# A nanobody loop on an arginine-rich surface

Two arginines sit side by side on an exposed strand of this target, and they set the terms for anything that lands there. Each carries a positive charge on a long, flexible side chain, so a binder must offer them negative charge and keep its own positive charge away. The target is an Actinomycetes protein of the polyketide cyclase/dehydrase and lipid transport family, and the sequence below may be one domain of it.

Target sequence: MQDVEVRRHVAAPVERVWELATDLEGAPRVVSGIESVEVLTPGPFAVGTRWRETRRIFGRSATEEMTVTAVEPHRSYTTEASGPGVRYVSGFAFAPSAGGGTDVTASFGAEPTTTVARVLGALTAPLGRRAIAKALAQDVADIATAAERG

The binder is a nanobody of 124 residues, numbered sequentially here.

Starting binder sequence: QVQLVESGGGLVQAGDSLTLSCAASGRTFSIQYMGWFRQHPGKEREFVASISWSGSTTYYADSVKGRFTISRDDVKNMVYLQMNSLKPEDTAVYYCAANDIEAESKLAELYDYWGQGTQVTVSS

This is the structural model for those sequences.
């Protein structure tokens, strides 16, 4: 599967956007696509943080276990998850905008780990990328809305 | 339903300037971002520039930054691409595109509406 990337300007300081983006327990109240979060490693958001995240997709609940694999405070973080025959990598980057506010870039990639997943991923890639991009865009928009309310 | 119509393409010399226009009609209130993609012969469409519907946020591909300027006229529902200092490698079919998603992307798959394309040819 190919990478997906979306971008958005948020009219709020980087620190505020970061705080909302990394508040795992608050995520179901902020991010409309997240049904629930179960934090597995309590404590500050850091490399090694793990949680189970449940989303409603096409009327069905899907749960993924997420792990933070990289953090640059107030700049970026990377998370990974695994599914049957697939490894998922998500990234979020935050930069001060020249005119004020924060430029957010969110990315998602799926790497098939089996031949069946690779073939299915290739056959459905355009539809999958669009659906993932729309979900990612909504996540970023929800965070932006919360951050801009202040 | 959103309809997009490009205009302004043509043949120019290297170093020249050209302005592309894109007229949007139909249910334009749903548009969140508009932009330009281009397609070189035998290649996939690549991102050129985009602008939020409000006109406050713009994005550019690195290859055109500093030379191209995207702008919007919300009264006329028009988006413009001012292309300065044109190079032979800018030769392509340029497409206007729009989406209704609350984030911008350089991925063509995020754009729901497309114009027919306009040819820009830059002679060396």
């Amino acid at each position: 599967m190919q990478d997906v990337e979306v971008r958005r300007h948020v009219a709020a300081p980087v620190e505020r956007v970061w705080e909302l983006a990394t508040d795992l327990e608050g995520a179901p109240r902020v991010v409309s696509g997240i049904e629930s979060v179960e934090v597995l490693t309590p404590g500050p958001f850091a490399v090694g943080t793990r949680w189970r995240e449940t989303r409603r997709i096409f009327g069905r609940s899907a749960t993924e276990e997420m792990t933070v694999t990289a953090v640059e405070p107030h700049r970026s973080y990377t998370t990974e998850a695994s599914g049957p025959g697939v490894r998922y990598v998500s990234g979020f980057a935050f930069a001060p905008s020249a005119g004020g506010g924060t430029d957010v870039t969110a990315s998602f990639g799926a790497e098939p780990t089996t031949t069946v997943a690779r073939v299915l991923g290739a056959l459905t890639a355009p539809l999958g990328r669009r659906a993932i991009a729309k979900a990612l865009a909504q996540d970023v928009a929800d965070i932006a809305t919360a951050a801009e309310r202040g | 339903q959103v309809q997009l119509v490009e205009s302004g393409g043509g043949l120019v010399q290297a170093g020249d300037s050209l302005t592309l226009s894109c007229a949007a009609s139909g249910r334009t209130f749903s548009i969140q971002y508009m932009g330009w993609f281009r397609q070189h012969p035998g290649k996939e469409r690549e991102f050129v520039a985009s602008i939020s519907w409000s006109g406050s946020t713009t994005y550019y591909a690195d290859s055109v930054k500093g030379r191209f300027t995207i702008s919007r006229d919300d009264v006329k529902n028009m988006v413009y691409l001012q292309m300065n200092s044109l190079k032979p490698e800018d030769t392509a079919v340029y497409y206007c595109a729009a989406n209704d998603i609350e984030a911008e992307s350089k991925l063509a798959e995020l754009y729901d509406y497309w114009g027919q394309g306009t040819q820009v040819t830059v002679s060396s």

The two arginines are the target's R7 and R8. Around them run the rest of the strand, from V4 to H9, and a helical face that includes R129, R130, A133, K134 and A137. The binder meets this surface mostly with CDR3. In the starting design, its E102 and E104 form salt bridges with R8 and R7, while A103 sits between them against the target's V6 and A137.

The structures are computed models, and every change in binding below is a prediction, not a measurement. Each mutant is compared with the reference, the best design so far.

## 1. I101→Y and L107→Q

Is this binder improved by replacing I101 with tyrosine and L107 with glutamine, both in CDR3? It appears so: predicted binding is better, and this mutant becomes the reference. I101 lies against the target's K134 and A137, and Y101 reaches A133 as well. L107 only grazes the strand, whereas the side chain of Q107 hydrogen-bonds to the backbone of D3 and E5. The likely reason is that an amide can satisfy exposed strand backbone and leucine cannot, though the two replacements are not separated.

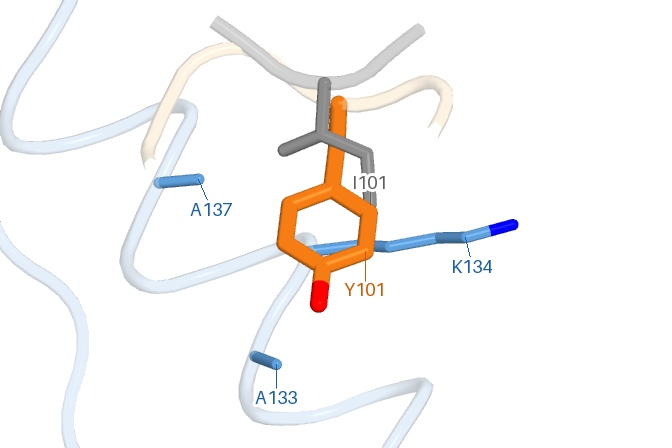
I101→Y, with the old side chain in gray, the new one in orange and the target's A133, K134 and A137 in blue. Throughout, dashed lines are the polar contacts of just the one model drawn; a bond that most other predictions lack is treated as absent in the text.

## 2. Y59→A and S105→R

Is binding better after Y59→A in CDR2 and S105→R in CDR3, or not? Not; it is predicted to be far worse, and the reference stays. Y59 lies against the target's R7 and hydrogen-bonds to the backbone of H9, while S105 hydrogen-bonds to the backbone of E5. The mutant has no reliable modelled pose, so its new contacts can't be read. Alanine has neither the ring nor the hydroxyl of tyrosine, which may be part of the loss.

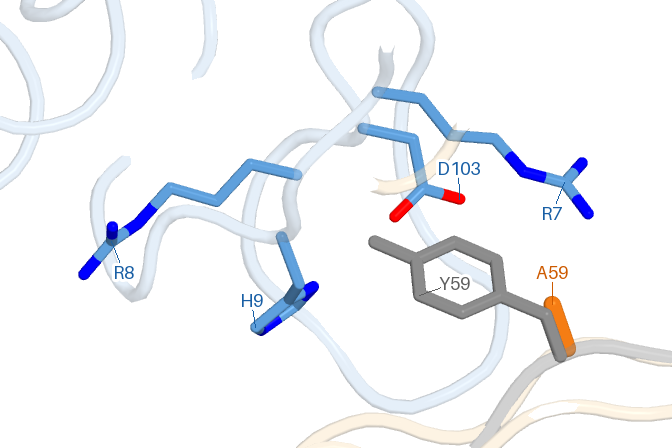
Y59→A laid onto the earlier design's pose, with the target's R7, R8, H9 and D103.

## 3. A103→T and L110→F

Following A103→T and L110→F, both in CDR3, how does the binder compare with the reference? It is predicted to bind far worse, and the reference stays. A103 nestles against the target's V6 and A137, and L110 against A133. The model gives no dependable placement for T103 or F110. Both new side chains are larger, so crowding is a plausible cause, but the pair can't be split.

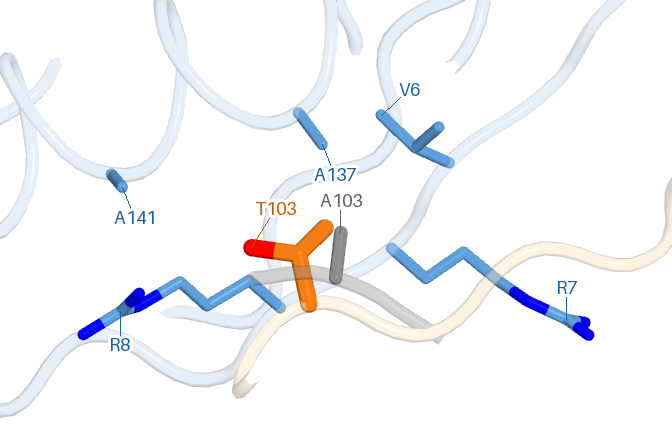
A103→T beside the target's V6, R7, R8, A137 and A141.

## 4. D100→F and Y101→F

Is this binder improved by D100→F and Y101→F, neighbors in CDR3? It appears not; predicted binding is about the same, and the reference stays. D100 has a salt bridge with the target's K134, and F100 makes no lasting contact. F101 keeps A133 but loses K134 and A137. Meanwhile the binder's K106 moves off R7, a residue of like charge. That relief may offset the losses, though the contacts don't settle it.

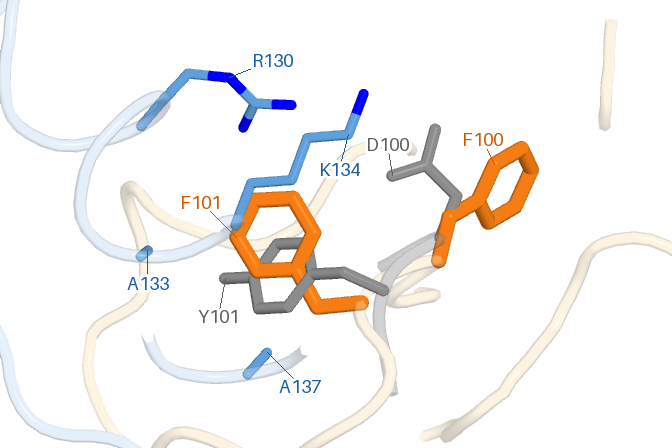
Y101→F and D100→F near the target's R130, A133, K134 and A137.

## 5. Y59→W and S105→Y

Is binding better after Y59→W in CDR2 and S105→Y in CDR3, or not? Not; the prediction is far worse, and the reference stays. Here Y59 gives up its place against R7 and its bond to the backbone of H9 for a larger aromatic ring, and S105 gives up its bond to the backbone of E5. No trustworthy pose emerges. Tyrosine is much bulkier than serine, so position 105 may simply lack room, but tryptophan at 59 could equally be to blame.

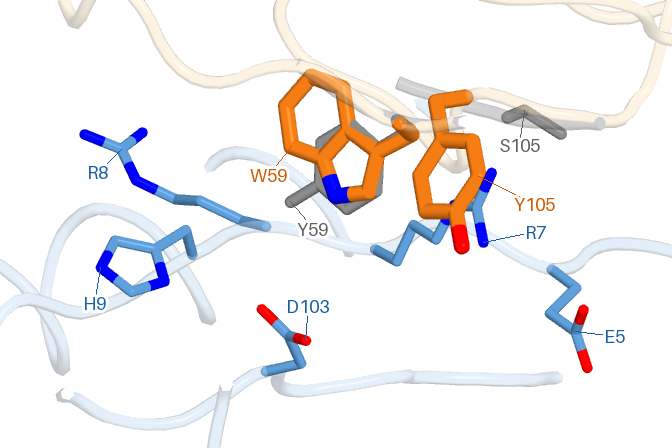
Y59→W and S105→Y laid onto the earlier design's pose, with the target's E5, R7, R8, H9 and D103.

## 6. Y33→L and Y59→K

Following Y33→L in CDR1 and Y59→K in CDR2, how does the binder compare with the reference? It is expected to bind far worse, and the reference stays. Y33 makes only slight contact with the target's R8, while Y59 holds R7 and the backbone of H9. With the mutant's pose uncertain, neither new contact can be described. Lysine would bring positive charge toward R7, a likely source of repulsion.

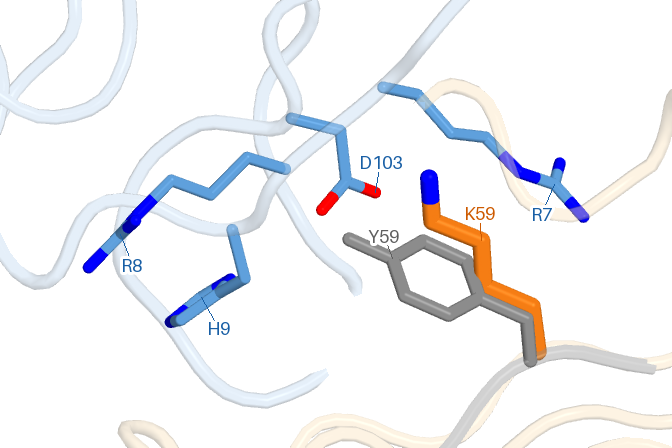
Y59→K laid onto the earlier design's pose, with the target's R7, R8, H9 and D103.

## 7. A103→E and L110→K

Is this binder improved by A103→E and L110→K in CDR3? It appears not; predicted binding is far worse, and the reference stays. A103 touches the target's V6 and A137, and L110 touches A133, all of them nonpolar. The model can't place either replacement with confidence. Charged side chains tend to be poor partners for nonpolar ones, which may explain the result for the pair.

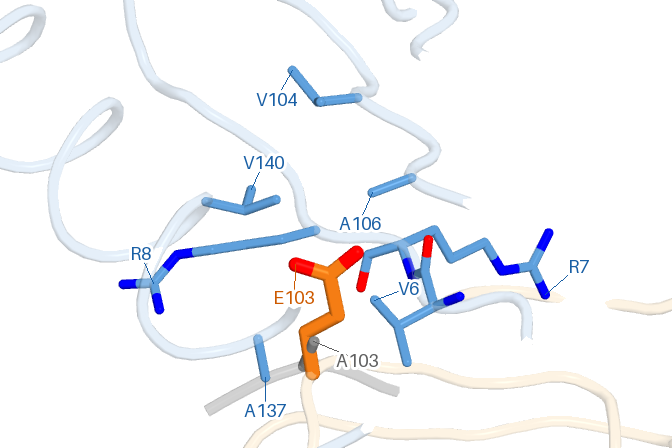
A103→E laid onto the earlier design's pose, with the target's V6, R7, R8, V104, A106, A137 and V140.

## 8. Y101→F and S105→G

Is binding better after Y101→F and S105→G in CDR3, or not? Not; it is predicted to be worse, and the reference stays. F101 still lies against the target's K134 and A137 but leaves A133. G105 hardly meets E5, and the bond from S105 to that residue's backbone is gone. Elsewhere, Y59 loses its bond to the backbone of H9, and K106 leaves R7. Glycine has no side chain to replace serine's hydrogen bond, which probably contributes.

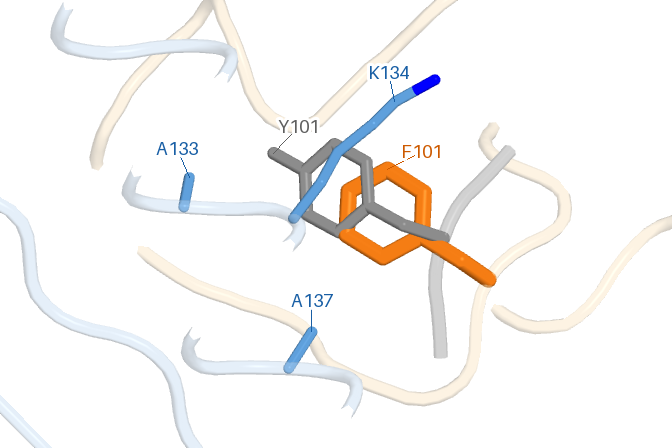
Y101→F near the target's A133, K134 and A137.

## 9. Y101→L and L110→W

Following Y101→L and L110→W in CDR3, how does the binder compare with the reference? It is predicted to bind far worse, and the reference stays. Y101 spans the target's A133, K134 and A137, and L110 also rests against A133. The mutant's modelled pose is too uncertain to show what replaces them. Leucine lacks tyrosine's ring and tryptophan is much larger than leucine, so either change could upset this shared patch.

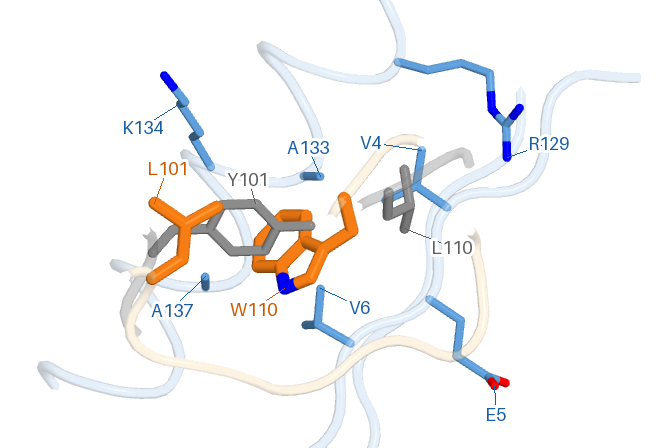
L110→W and Y101→L near the target's V4, E5, V6, R129, A133, K134 and A137.

## 10. K106→R and E109→D

Is this binder improved by K106→R and E109→D in CDR3? It appears so: predicted binding is better, and this mutant is the new reference. K106 lies against the target's R7 despite their like charges. R106 stays there but adds a salt bridge with E5. E109 only brushes R129 and R130, whereas D109 forms a salt bridge with R129. T57 loses its contact with H9. The two new pairings of opposite charge plausibly account for the gain, in shares unknown.

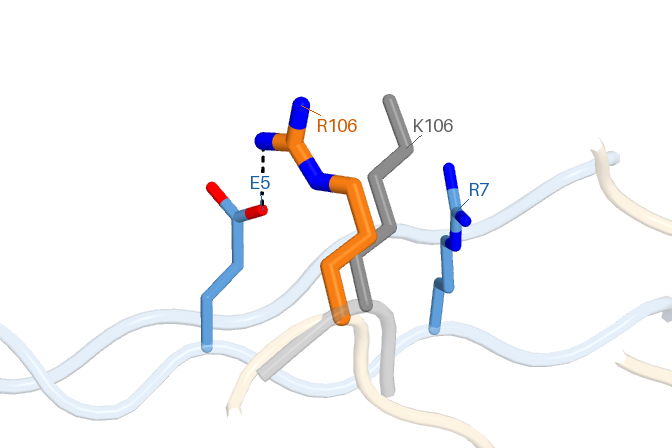
K106→R beside the target's E5 and R7.

## 11. N99→T and R106→A

Is binding better after N99→T and R106→A in CDR3, or not? Better, according to the prediction, and this mutant becomes the reference. Residue 99 has no lasting contact with the target before or after. R106 gives up its salt bridge with E5 and its place against R7, and A106 scarcely touches R7. Y101 gains a hydrogen bond to the backbone of R130, while L110 loses contact with R129. Removing a positive charge from beside R7 may be worth more than the lost salt bridge.

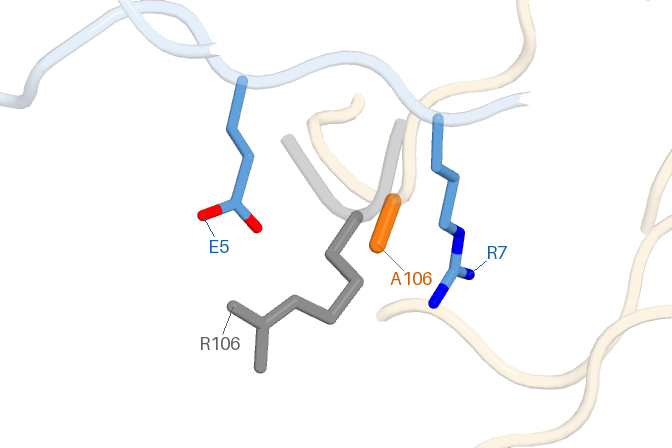
R106→A beside the target's E5 and R7.

## 12. Y33→F and E104→L

Following Y33→F in CDR1 and E104→L in CDR3, how does the binder compare with the reference? It is predicted to bind far worse, and the reference stays. L104 keeps the backbone-to-backbone hydrogen bond with the target's R7 and still lies against it, but the salt bridge is gone. Y33's faint contact with R8 also disappears. Y101 loses its bond to the backbone of R130, and Q107 loses R129, while L110 gains contact with R129. Leucine can't answer arginine's charge, the likeliest cost here.

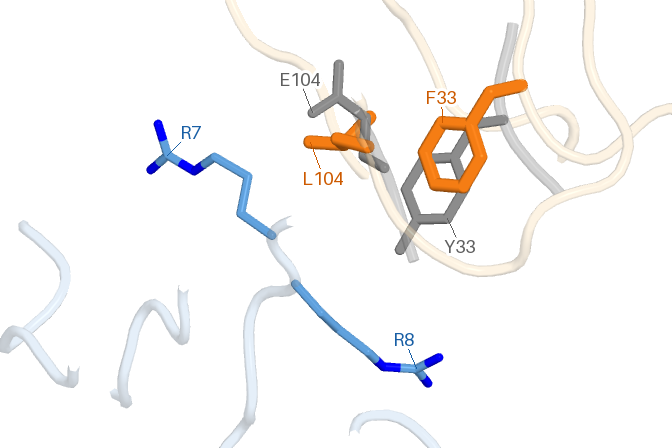
E104→L and Y33→F near the target's R7 and R8.

## 13. Q107→W and Y111→W

Is this binder improved by Q107→W and Y111→W in CDR3? It appears not; predicted binding is far worse, and the reference stays. Q107 hydrogen-bonds to the backbone of the target's D3 and E5 and to R129. W107 lies against D3, V4 and R129 but makes none of those bonds. Y111 has only a weak contact with R130, and W111 has none that lasts. Y59 gains a bond to the backbone of R8, while Y101 loses A133 and the backbone of R130. Contact area seems a poor substitute for glutamine's hydrogen bonds.

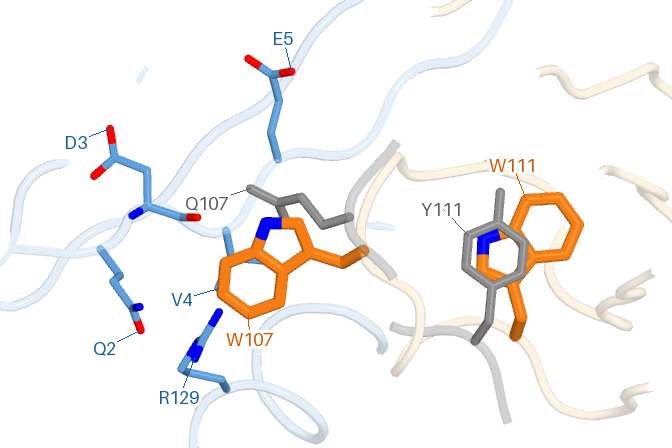
Q107→W and Y111→W near the target's Q2, D3, V4, E5 and R129.

## 14. E102→Q and Q107→T

Is binding better after E102→Q and Q107→T in CDR3, or not? Not; the prediction is far worse, and the reference stays. Q102 keeps its backbone hydrogen bond to the target's R8 but loses the salt bridge and the contacts with Q138 and A141. T107 barely meets R129, and the bonds to D3 and E5 vanish. Y101 and D109 lose their bonds to R130, and new contacts with A137, V6 and R129 don't make up for it. Glutamine is neutral and threonine is shorter than glutamine, so both positions probably suffer.

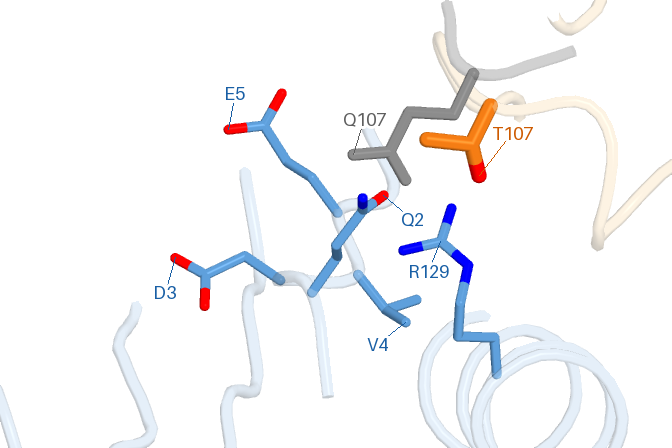
Q107→T near the target's Q2, D3, V4, E5 and R129.

## 15. T57→L and Y101→N

Following T57→L in CDR2 and Y101→N in CDR3, how does the binder compare with the reference? It is predicted to bind worse, and the reference stays. L57 still lies against the target's H9, as T57 does. N101 only skims A133, K134 and A137, and the bond to the backbone of R130 is lost. So are E102's salt bridge with R8, Q107's bond to R129 and D109's to the backbone of R130. Asparagine is smaller and has no ring, which probably weakens the hold on the helix.

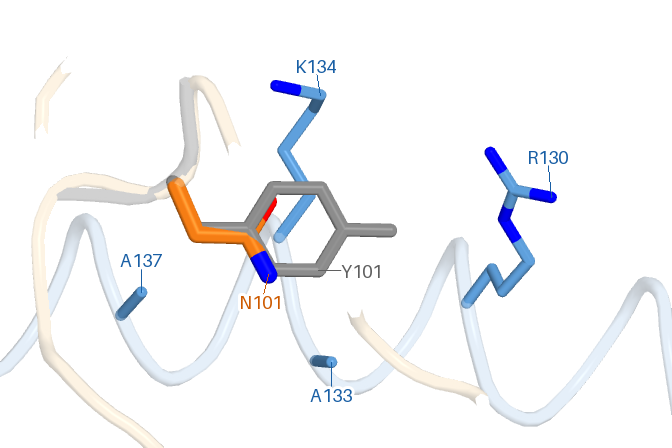
Y101→N near the target's R130, A133, K134 and A137.

## The best design and what this target wants

The best design is the mutant from the eleventh trial. It differs from the start by N99→T, I101→Y, K106→A, L107→Q and E109→D, and is predicted to bind far better.

Final binder sequence: QVQLVESGGGLVQAGDSLTLSCAASGRTFSIQYMGWFRQHPGKEREFVASISWSGSTTYYADSVKGRFTISRDDVKNMVYLQMNSLKPEDTAVYYCAATDYEAESAQADLYDYWGQGTQVTVSS

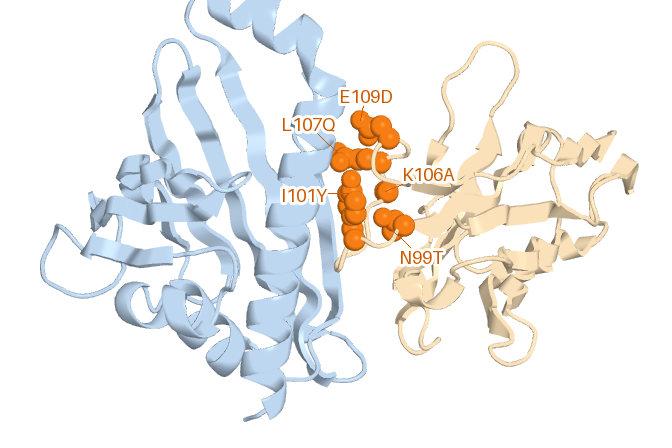
The whole final complex, with the target in pale blue, the binder in pale orange and the side chains that differ from the start as orange spheres.

The predictions favor negative charge facing the target's arginines. Glutamate at 102 and 104 pairs with R8 and R7, and aspartate at 109 and 112 pairs with R129 and R130. Neutral replacements at 102 and 104 both appear in much weaker mutants, though each had a partner. Position 112 was never varied. Positive charge near R7 looks unwise: alanine at 106 serves better than arginine in the one pair that compares them. The salt bridge from D100 to K134 seems less essential, since a mutant without it held level.

Along the strand, position 107 wants glutamine, whose side chain bonds to the backbone of D3 and E5. Position 105 wants a small polar residue: serine outdoes arginine, tyrosine and glycine in the pairs tried. Position 59 wants tyrosine, as alanine, tryptophan and lysine all came with large predicted losses.

Against the helix, 101 favors an aromatic residue. Tyrosine is the safest choice, phenylalanine may be tolerated, and leucine and asparagine fared worse. Alanine at 103 and leucine at 110 suit their nonpolar neighbors, and larger or charged replacements are best avoided. Those two were mostly changed together, so how much each matters remains open.